Target, a DUF739 family protein from Dialister: MRGKERPKFKYDYLRGFIRENFETLANYASFLGISPSTLNDRLNGNTSFTQDDIYKTANFALDRKLTAAEVDLLFFNF

Starting antibody Fv, numbered sequentially along each chain: VH: QVQLVQSGAEVKKPGASVKVSCKASGYTFTKDTIHWVRQAPGQGLEWMGYINPQYGVTEYNQKFKDRVTMTRDTSTSTVYMELSSLRSEDTAVYYCARDLYKLRAIDYWGQGTLVTVSS VL: DVVMTQSPLSLPVTLGQPASISCRSSQSVLGRFGSNFLHWFQQRPGQSPRRLIYKASKRFSGVPDRFSGSGSGTDFTLKISRVEAEDVGVYYCSQSLHIPRTFGGGTKVEIK

Folding the sequences together gives this model.
């Protein structure tokens, strides 16, 4: 029985994406308009990424839009 | 238009410290990182590290980690690079440069600051 | 550290003729999401470096279209289709995927 446990997204691919495209967590936090500590809370699963966070990443992190499969891998990976 | 204006040339003795300033204008100071790159006379370019001006977070080239400190003052849109325990090998032109998040590419460079270390 | 190797080190060219500069990296600078984190800078005599090409092939605004970049992974080329007198200087490649960021040793372009 896993009644109190719910799926927690895994952010390993997002962490790799951040390292590659932003160099550091702090740079990605600046891009999202949040503090590094808030970003760490999201990456650790203490709080959720918002639709705004995902929208910014999908549309503005690269010089192209992310595909639906890429968004799934970054933010909705189990 | 984007400008990065650095402090003037300095002459230092071995063992001293130097603090170079870089004042940014023409863009939102906190949106992009500032990198420091040096060039010894007649030589190529060497990356020293960067600062994220919004939070003051830094990452240094391991070669300089124990001797370099980068700081910023958001009220004056200025970053600083301090290099301590200077040696003659540290004689170089020191550049600040803006790096764009979306590109991970430096687009604008300061005019450079010559630091001469001689006994 | 990722080593960036440029060739040639010195490139004398005749005005109006093409020039080609090679840059090779000791490790791939191609990211998992398809970007090559390889950039080109120009440094005219007595001046600070200035931007030319980002992500292997894209020109910064204001850079003449006679400059073009190509390549992927570890092997990159900067071309000047018709060299002008103002193109004299040292050209550097750099990579921004790996820490520390590193630069090539430079290619000095001169008019002969």
């Amino acid at each position: 029985m896993r009644g109190k446990e719910r799926p927690k997204f895994k952010y390993d691919y997002l962490r790799g994406f951040i390292r590659e495209n932003f160099e550091t967590l702090a740079n990605y936090a600046s891009f999202l308009g949040i503090s590094p500590s808030t970003l760490n809370d999201r990456l650790n699963g203490n709080t959720s990424f918002t639709q705004d966070d995902i929208y910014k990443t999908a549309n503005f992190a690269l010089d192209r839009k992310l595909t639906a499969a890429e968004v799934d891998l970054l933010f909705f990976n189990f | 238009q984007v400008q990065l204006v650095q402090s003037g040339a300095e002459v230092k003795k071995p063992g001293a410290s130097v603090k170079v300033s870089c004042k940014a204008s023409g863009y939102t100071f906190t949106k992009d990182t500032i990198h420091w790159v040096r060039q010894a006379p007649g030589q190529g370019l060497e990356w020293m590290g960067y600062i994220n001006p919004q939070y003051g977070v830094t990452e240094y080239n391991q070669k300089f980690k124990d001797r370099v400190t980068m700081t910023r003052d958001t009220s004056t849109s200025t970053v600083y690079m301090e290099l301590s325990s200077l040696r003659s090998e540290d004689t170089a032109v020191y550049y600040c440069a803006r790096d764009l998040y979306k590109l991970r590419a430096i687009d604008y460079w300061g005019q450079g600051t010559l630091v001469t270390v001689s006994s | 550290d990722v080593v960036m190797t440029q060739s040639p080190l010195s490139l004398p060219v005749t005005l109006g003729q093409p020039a080609s500069i090679s840059c090779r990296s000791s490790q791939s600078v191609l990211g998992r999401f398809g970007s090559n984190f390889l950039h080109w800078f120009q440094q005219r005599p007595g001046q600070s470096p200035r931007r030319l090409i980002y992500k292997a092939s894209k020109r910064f605004s204001g850079v003449p279209d006679r400059f073009s970049g190509s390549g992927s992974g570890t092997d990159f080329t900067l071309k000047i289709s018709r060299v002008e007198a103002e193109d004299v200087g040292v050209y550097y490649c750099s990579q921004s995927l790996h820490i520390p960021r590193t630069f090539g040793g430079g290619t000095k372009v001169e008019i002969k």

All structures and binding outcomes here are computed predictions rather than measurements.

## Mutant 1

How would heavy-chain Y50H change the interaction with the target?

Result: Y50H is predicted to strengthen it greatly, making this the best design so far. In CDR-H2, Tyr50 rests against target Glu23 and Thr24, whereas histidine keeps only Glu23. Heavy-chain Asn52 gains a hydrogen bond to the backbone of target Ala26, and heavy-chain Tyr55 reaches target Ala29. The smaller ring may let the loop settle closer.

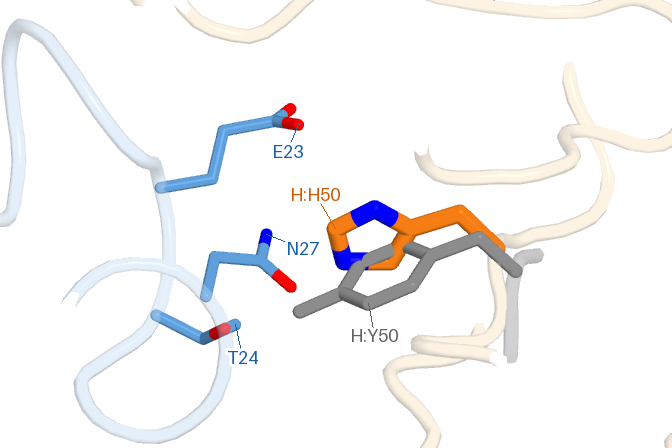
Heavy-chain Y50H, with the old side chain gray, the new one orange, and target Glu23, Thr24 and Asn27 blue. Here and below, any dashes link polar atoms that lie close in one sampled model; some don't hold up in repeat predictions, and the text doesn't count them.

## Mutant 2

Suppose we add heavy-chain K102R and R104S with light-chain R32M. What happens to binding?

Result: Predicted binding increases, and all three mutations are kept. In CDR-H3, Lys102 only grazes the target, while Arg102 hydrogen-bonds to the backbone of target Asn59 and Asp63. Heavy-chain Ser104 trades arginine's contacts, including a salt bridge to target Glu23, for a hydrogen bond to target Asn21.

In CDR-L1, Met32 retains a backbone hydrogen bond to target Glu20 and adds packing against that residue, Tyr13 and Phe17. Methionine's flexible, nonpolar side chain suits aromatic neighbors, but no single mutation can be credited.

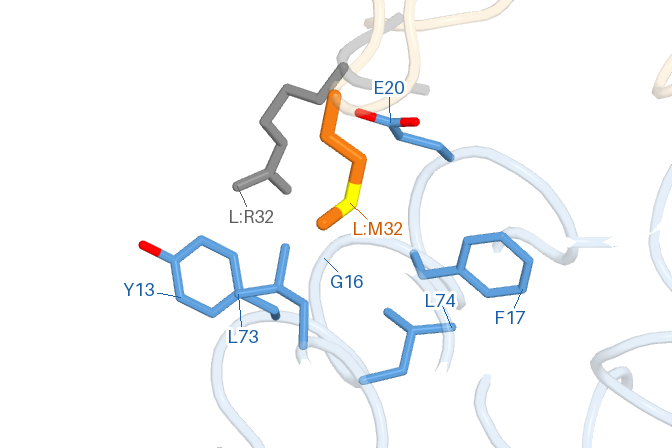
Light-chain R32M with target Tyr13, Phe17 and Glu20.

## Mutant 3

Is binding better after light-chain F33E, or not?

Result: No, it is predicted to be far worse, and Phe33 stays. This CDR-L1 ring lies on a largely hydrophobic patch of target Phe17, Leu66, Glu70, Leu73 and Leu74. With glutamate, the antibody cannot be placed reliably on the target. Burying a negative charge there, beside target Glu70, is probably costly.

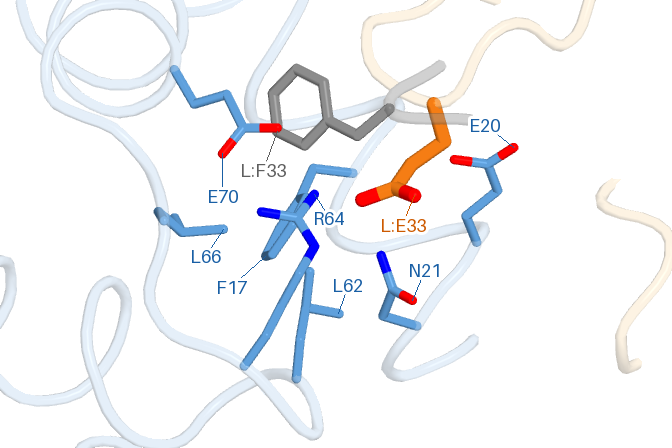
Light-chain F33E with target Phe17, Leu66 and Glu70.

## Mutant 4

Briefly: heavy-chain D32L and binding?

Result: Essentially no predicted effect, and the mutation is not kept. Neither aspartate nor leucine makes a lasting target contact from this CDR-H1 position, which may be why losing the charge matters so little.

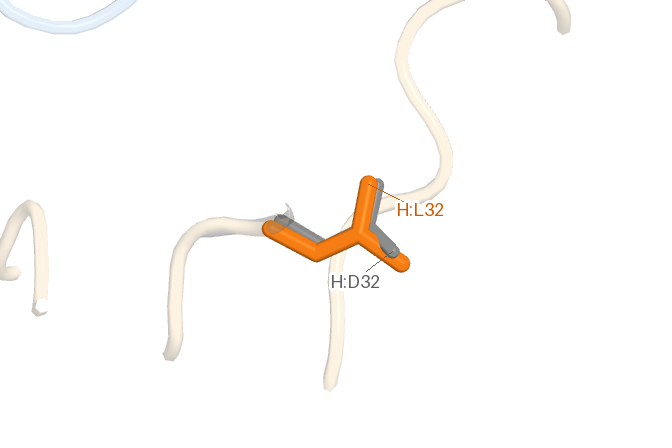
Heavy-chain D32L, with no target residue near enough to draw.

## Mutant 5

Are heavy-chain T30I, H50Y and Y101A together a help, a hindrance, or neither?

Result: A large hindrance to predicted binding, so all three are dropped. In CDR-H1, Ile30 loses threonine's faint contact with target Ser30. Heavy-chain Tyr50 again reaches target Thr24, while the bond from heavy-chain Asn52 to target Ala26 disappears. In CDR-H3, Ala101 still meets target Phe22 but loses tyrosine's packing and hydrogen bond with target Asn27. This mutant alone cannot show which change is responsible.

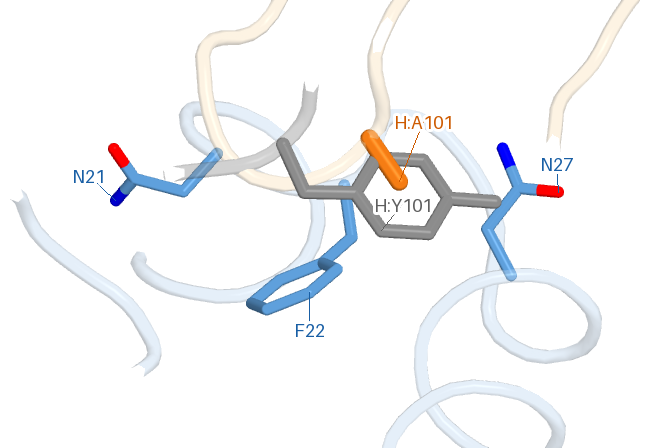
Heavy-chain Y101A with target Asn21, Phe22 and Asn27.

## Mutant 6

How would heavy-chain Y101R change the interaction?

Result: The modelled interaction would hardly change, so Tyr101 stays. Arginine gives up target Asn27 but keeps Phe22, hydrogen-bonds to the backbone of target Asn21 and Phe22, and forms a salt bridge with target Glu23. Losses elsewhere, including the backbone bond between heavy-chain Arg102 and target Asp63, may offset these gains.

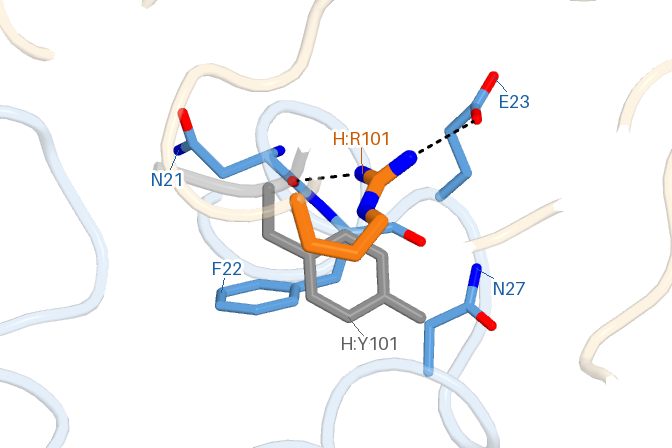
Heavy-chain Y101R with target Asn21, Phe22, Glu23 and Asn27.

## Mutant 7

If heavy-chain Y101I is introduced, what happens to binding?

Result: Predicted binding stays about level, and the mutation is left out. Isoleucine lies against target Phe22 and Asn27 as tyrosine does, but its side chain cannot hydrogen-bond. Tyrosine's bond to target Asn27 therefore seems dispensable.

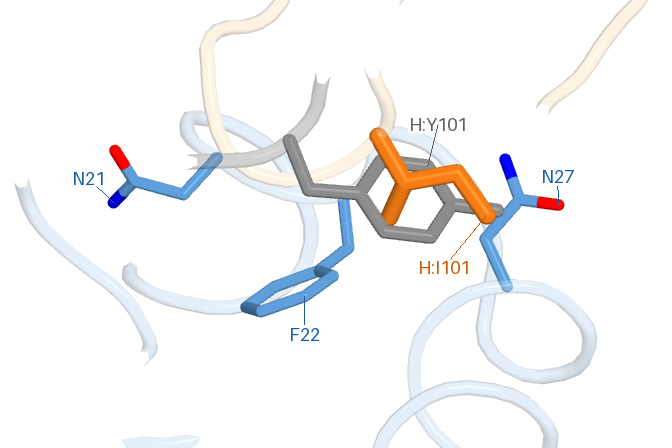
Heavy-chain Y101I with target Asn21, Phe22 and Asn27.

## Mutant 8

Is binding better after heavy-chain R102D, or not?

Result: No, computed binding is much worse, and Arg102 stays. Arginine's contacts with target Asn59 and Asp63 vanish, and the antibody docks differently, with aspartate just brushing target Arg19 and Glu23. Repulsion from target Asp63 plausibly disfavors the original arrangement.

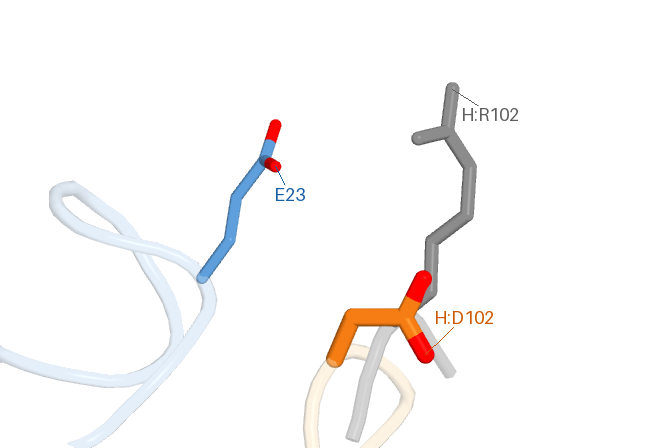
Heavy-chain R102D with target Glu23, the old binder overlaid on the new pose.

## Mutant 9

Briefly: heavy-chain H50Y and binding?

Result: It severely impairs predicted binding, so His50 stays. Tyrosine adds target Thr24 to the Glu23 contact, but heavy-chain Asn52 loses its hold on target Ala26, and heavy-chain Thr33 its hydrogen bond to target Asn27. This mirrors mutant 1 and suggests that the larger ring obstructs its neighbors. The reversion alone could account for mutant 5.

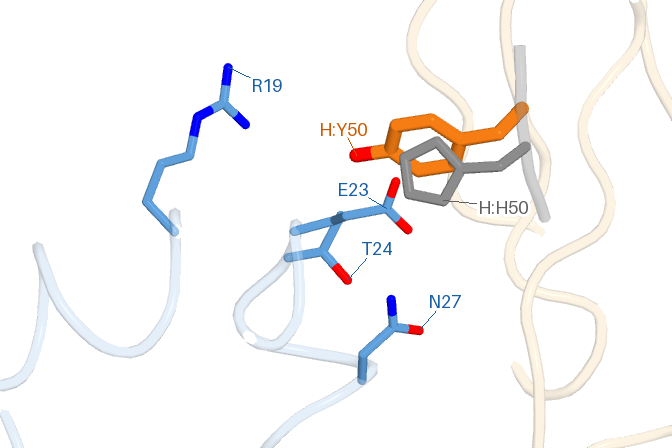
Heavy-chain H50Y with target Arg19, Glu23, Thr24 and Asn27.

## Mutant 10

What is the verdict on light-chain F37L: a help, a hindrance, or neither?

Result: A predicted hindrance, and Phe37 is retained. This CDR-L1 ring covers target Glu20 and Asn21, whereas leucine reaches only Glu20. Light-chain Met32 also loses target Phe17, and heavy-chain Tyr101 loses target Asn27, though both find other contacts. The broad ring may help seat the surrounding loops.

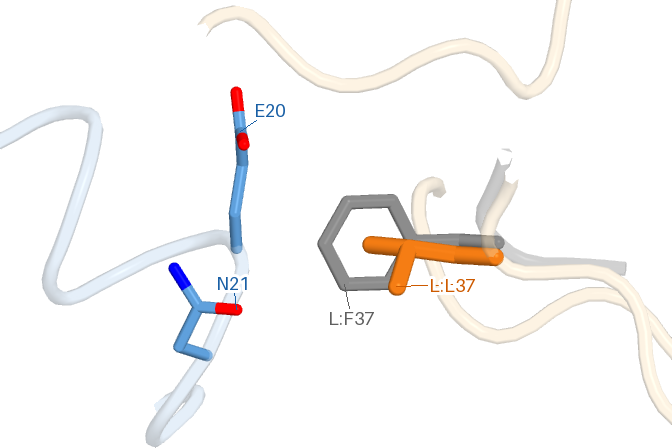
Light-chain F37L with target Glu20 and Asn21.

## Mutant 11

How would heavy-chain Y101P change the interaction?

Result: It is expected to make little difference, and proline is not adopted. Tyrosine's contacts with target Phe22 and Asn27 give way to glancing ones with target Asn21 and Ala61, and light-chain Tyr54 loses a hydrogen bond to target Asp63. The contacts do not explain why these losses are tolerated.

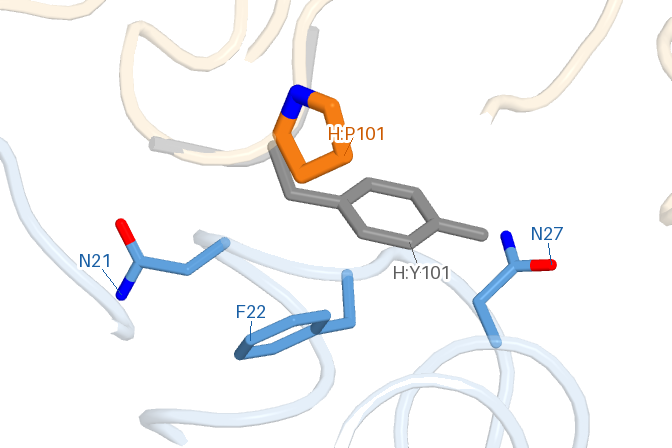
Heavy-chain Y101P with target Asn21, Phe22 and Asn27.

## Mutant 12

Suppose we introduce heavy-chain Y55P. What happens to binding?

Result: Predicted binding decreases sharply, so Tyr55 stays. This CDR-H2 tyrosine sits against target Ser30 and Pro36 and hydrogen-bonds to the backbone of target Ile34. Proline only skims target Ala26, and heavy-chain Asn52 and Gln54 lose their bonds to target Ser30. Proline lacks the reach, and its rigid backbone may also distort the loop.

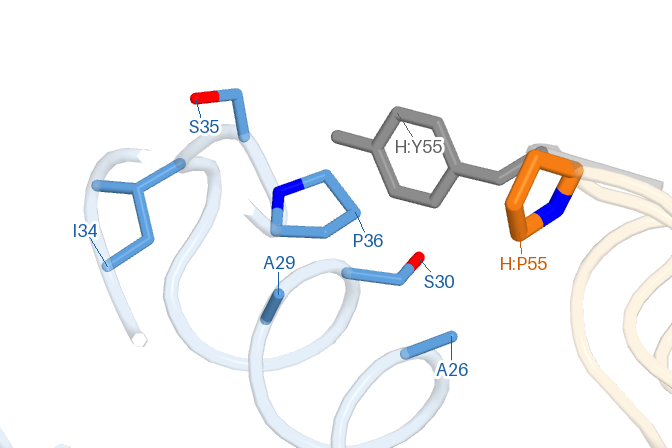
Heavy-chain Y55P with target Ala26, Ser30, Ile34 and Pro36.

## Mutant 13

Is binding better after light-chain F33L, or not?

Result: Not better; it is predicted to be about unchanged, and Phe33 remains. Leucine keeps target Phe17 and Glu70 while losing Leu66, Leu73 and Leu74. Set beside F33E, this suggests that nonpolar character matters more here than an aromatic ring or full coverage of the patch.

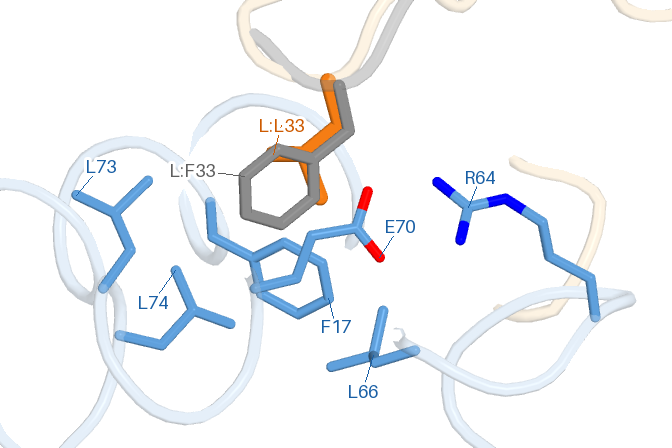
Light-chain F33L with target Phe17, Leu66, Glu70, Leu73 and Leu74.

## Mutant 14

Briefly: heavy-chain D99M and binding?

Result: It improves predicted binding and joins the best design so far. In CDR-H3, Asp99 holds a negative charge close to target Glu23. Neutral methionine scarcely contacts that residue, so relief of repulsion is a likelier explanation than new packing. Target Asn27 also switches hydrogen-bond partners, from heavy-chain Thr33 and Tyr101 to heavy-chain His50. The gain comes despite heavy-chain Glu59 now lying near target Glu23.

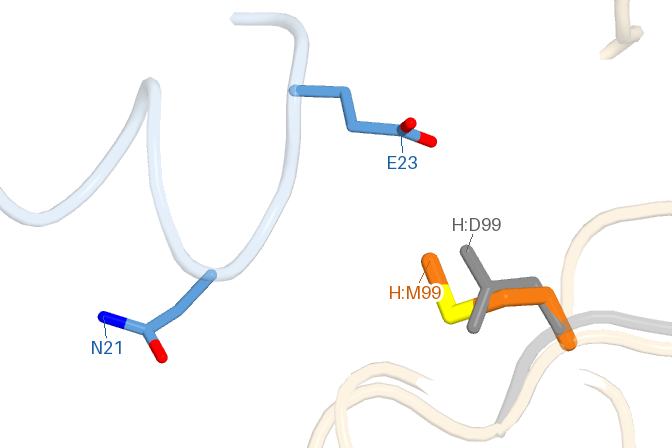
Heavy-chain D99M with target Asn21 and Glu23.

## Mutant 15

Is heavy-chain Y101N a help, a hindrance, or neither?

Result: A hindrance to computed binding, so Tyr101 stays. Asparagine meets target Phe22 and Asn27 just as tyrosine does, so its own contacts do not explain the drop. The lost bond from heavy-chain His50 to target Asn27 may contribute. Arginine, isoleucine and proline are tolerated here, but in a design without D99M, which limits the comparison.

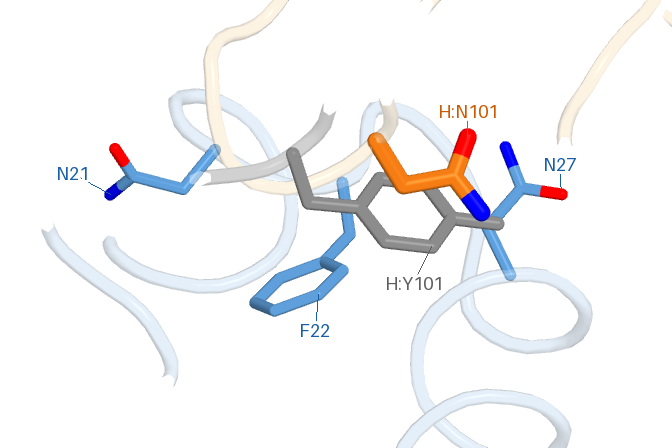
Heavy-chain Y101N with target Asn21, Phe22 and Asn27.

## Mutant 16

How would heavy-chain K31E and Y101N with light-chain I99S change the interaction?

Result: They are predicted to weaken it, and none is kept. Position 31 in CDR-H1 has no stable target contact with either charge. In CDR-L3, Ser99 grazes target Arg19, where isoleucine has no consistent contact. Heavy-chain Asn101 only brushes target Phe22 and Asn27, and heavy-chain His50 moves its hydrogen bond from target Asn27 to Glu23. Y101N is unfavorable alone and may explain the result, but the other two mutations are not tested separately.

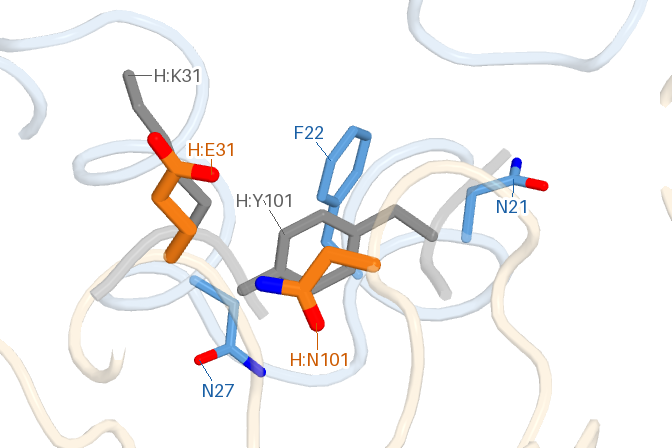
Heavy-chain Y101N and K31E with target Asn21, Phe22 and Asn27.

## Mutant 17

If heavy-chain Y55D is introduced, what happens to binding?

Result: Modelled binding falls steeply, and Tyr55 is retained. Aspartate loses tyrosine's contacts with target Ala29, Ser30, Ile34 and Pro36, and hardly reaches target Ala26. Heavy-chain Gln54 also loses its bond to target Ser30. Since both proline and aspartate fare poorly, the missing tyrosine side chain is a likelier common cause than backbone rigidity.

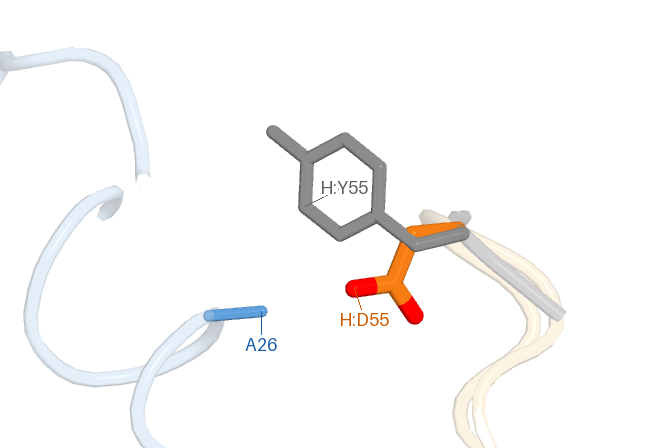
Heavy-chain Y55D with target Ala26, the old binder overlaid on the new pose.

## The best design overall

Mutant 14 is the best design, with far better predicted binding than the start and a confidently modelled interface. It carries heavy-chain Y50H, D99M, K102R and R104S, and light-chain R32M.

Final sequence: VH: QVQLVQSGAEVKKPGASVKVSCKASGYTFTKDTIHWVRQAPGQGLEWMGHINPQYGVTEYNQKFKDRVTMTRDTSTSTVYMELSSLRSEDTAVYYCARMLYRLSAIDYWGQGTLVTVSS VL: DVVMTQSPLSLPVTLGQPASISCRSSQSVLGMFGSNFLHWFQQRPGQSPRRLIYKASKRFSGVPDRFSGSGSGTDFTLKISRVEAEDVGVYYCSQSLHIPRTFGGGTKVEIK

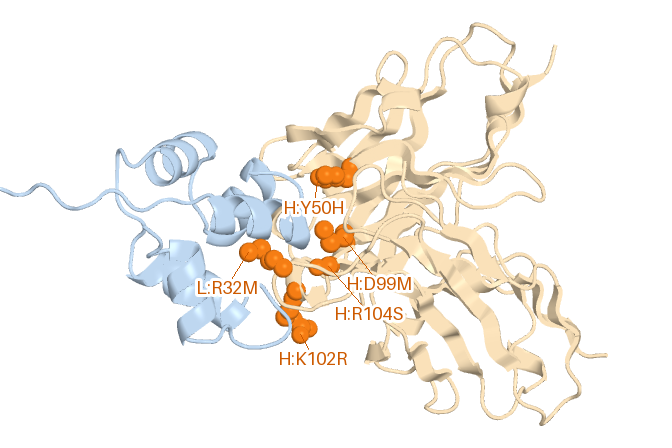
The whole final complex, with the target pale blue, the binder pale orange, and side chains that differ from the start as orange spheres.

## What this target wants

In CDR-H2, the predictions favor histidine over tyrosine at position 50, beside target Glu23 and Asn27. They favor tyrosine at 55, long enough to reach target Pro36 and the Ile34 backbone, while heavy-chain Asn52 and Gln54 hydrogen-bond to target Ser30.

In CDR-H3, they favor neutral methionine over aspartate at 99, and Arg102 beside target Asp63, although arginine's gain is seen only together with heavy-chain Ser104 and light-chain Met32. Heavy-chain position 101 tolerates varied side chains, but none tried beats tyrosine, and asparagine is worse.

On the light chain, they favor nonpolar phenylalanine or leucine at 33, against target Phe17, and phenylalanine over leucine at 37. Light-chain Lys55 and Lys58 form modelled salt bridges with target Asp63, as does light-chain Arg101 with target Glu23, though no mutant tests them.

Above all, the predictions advise against restoring heavy-chain Tyr50, shortening heavy-chain Tyr55, or placing acidic side chains at heavy-chain 99 and 102 or light-chain 33, where they face the target's own acids or its hydrophobic patch.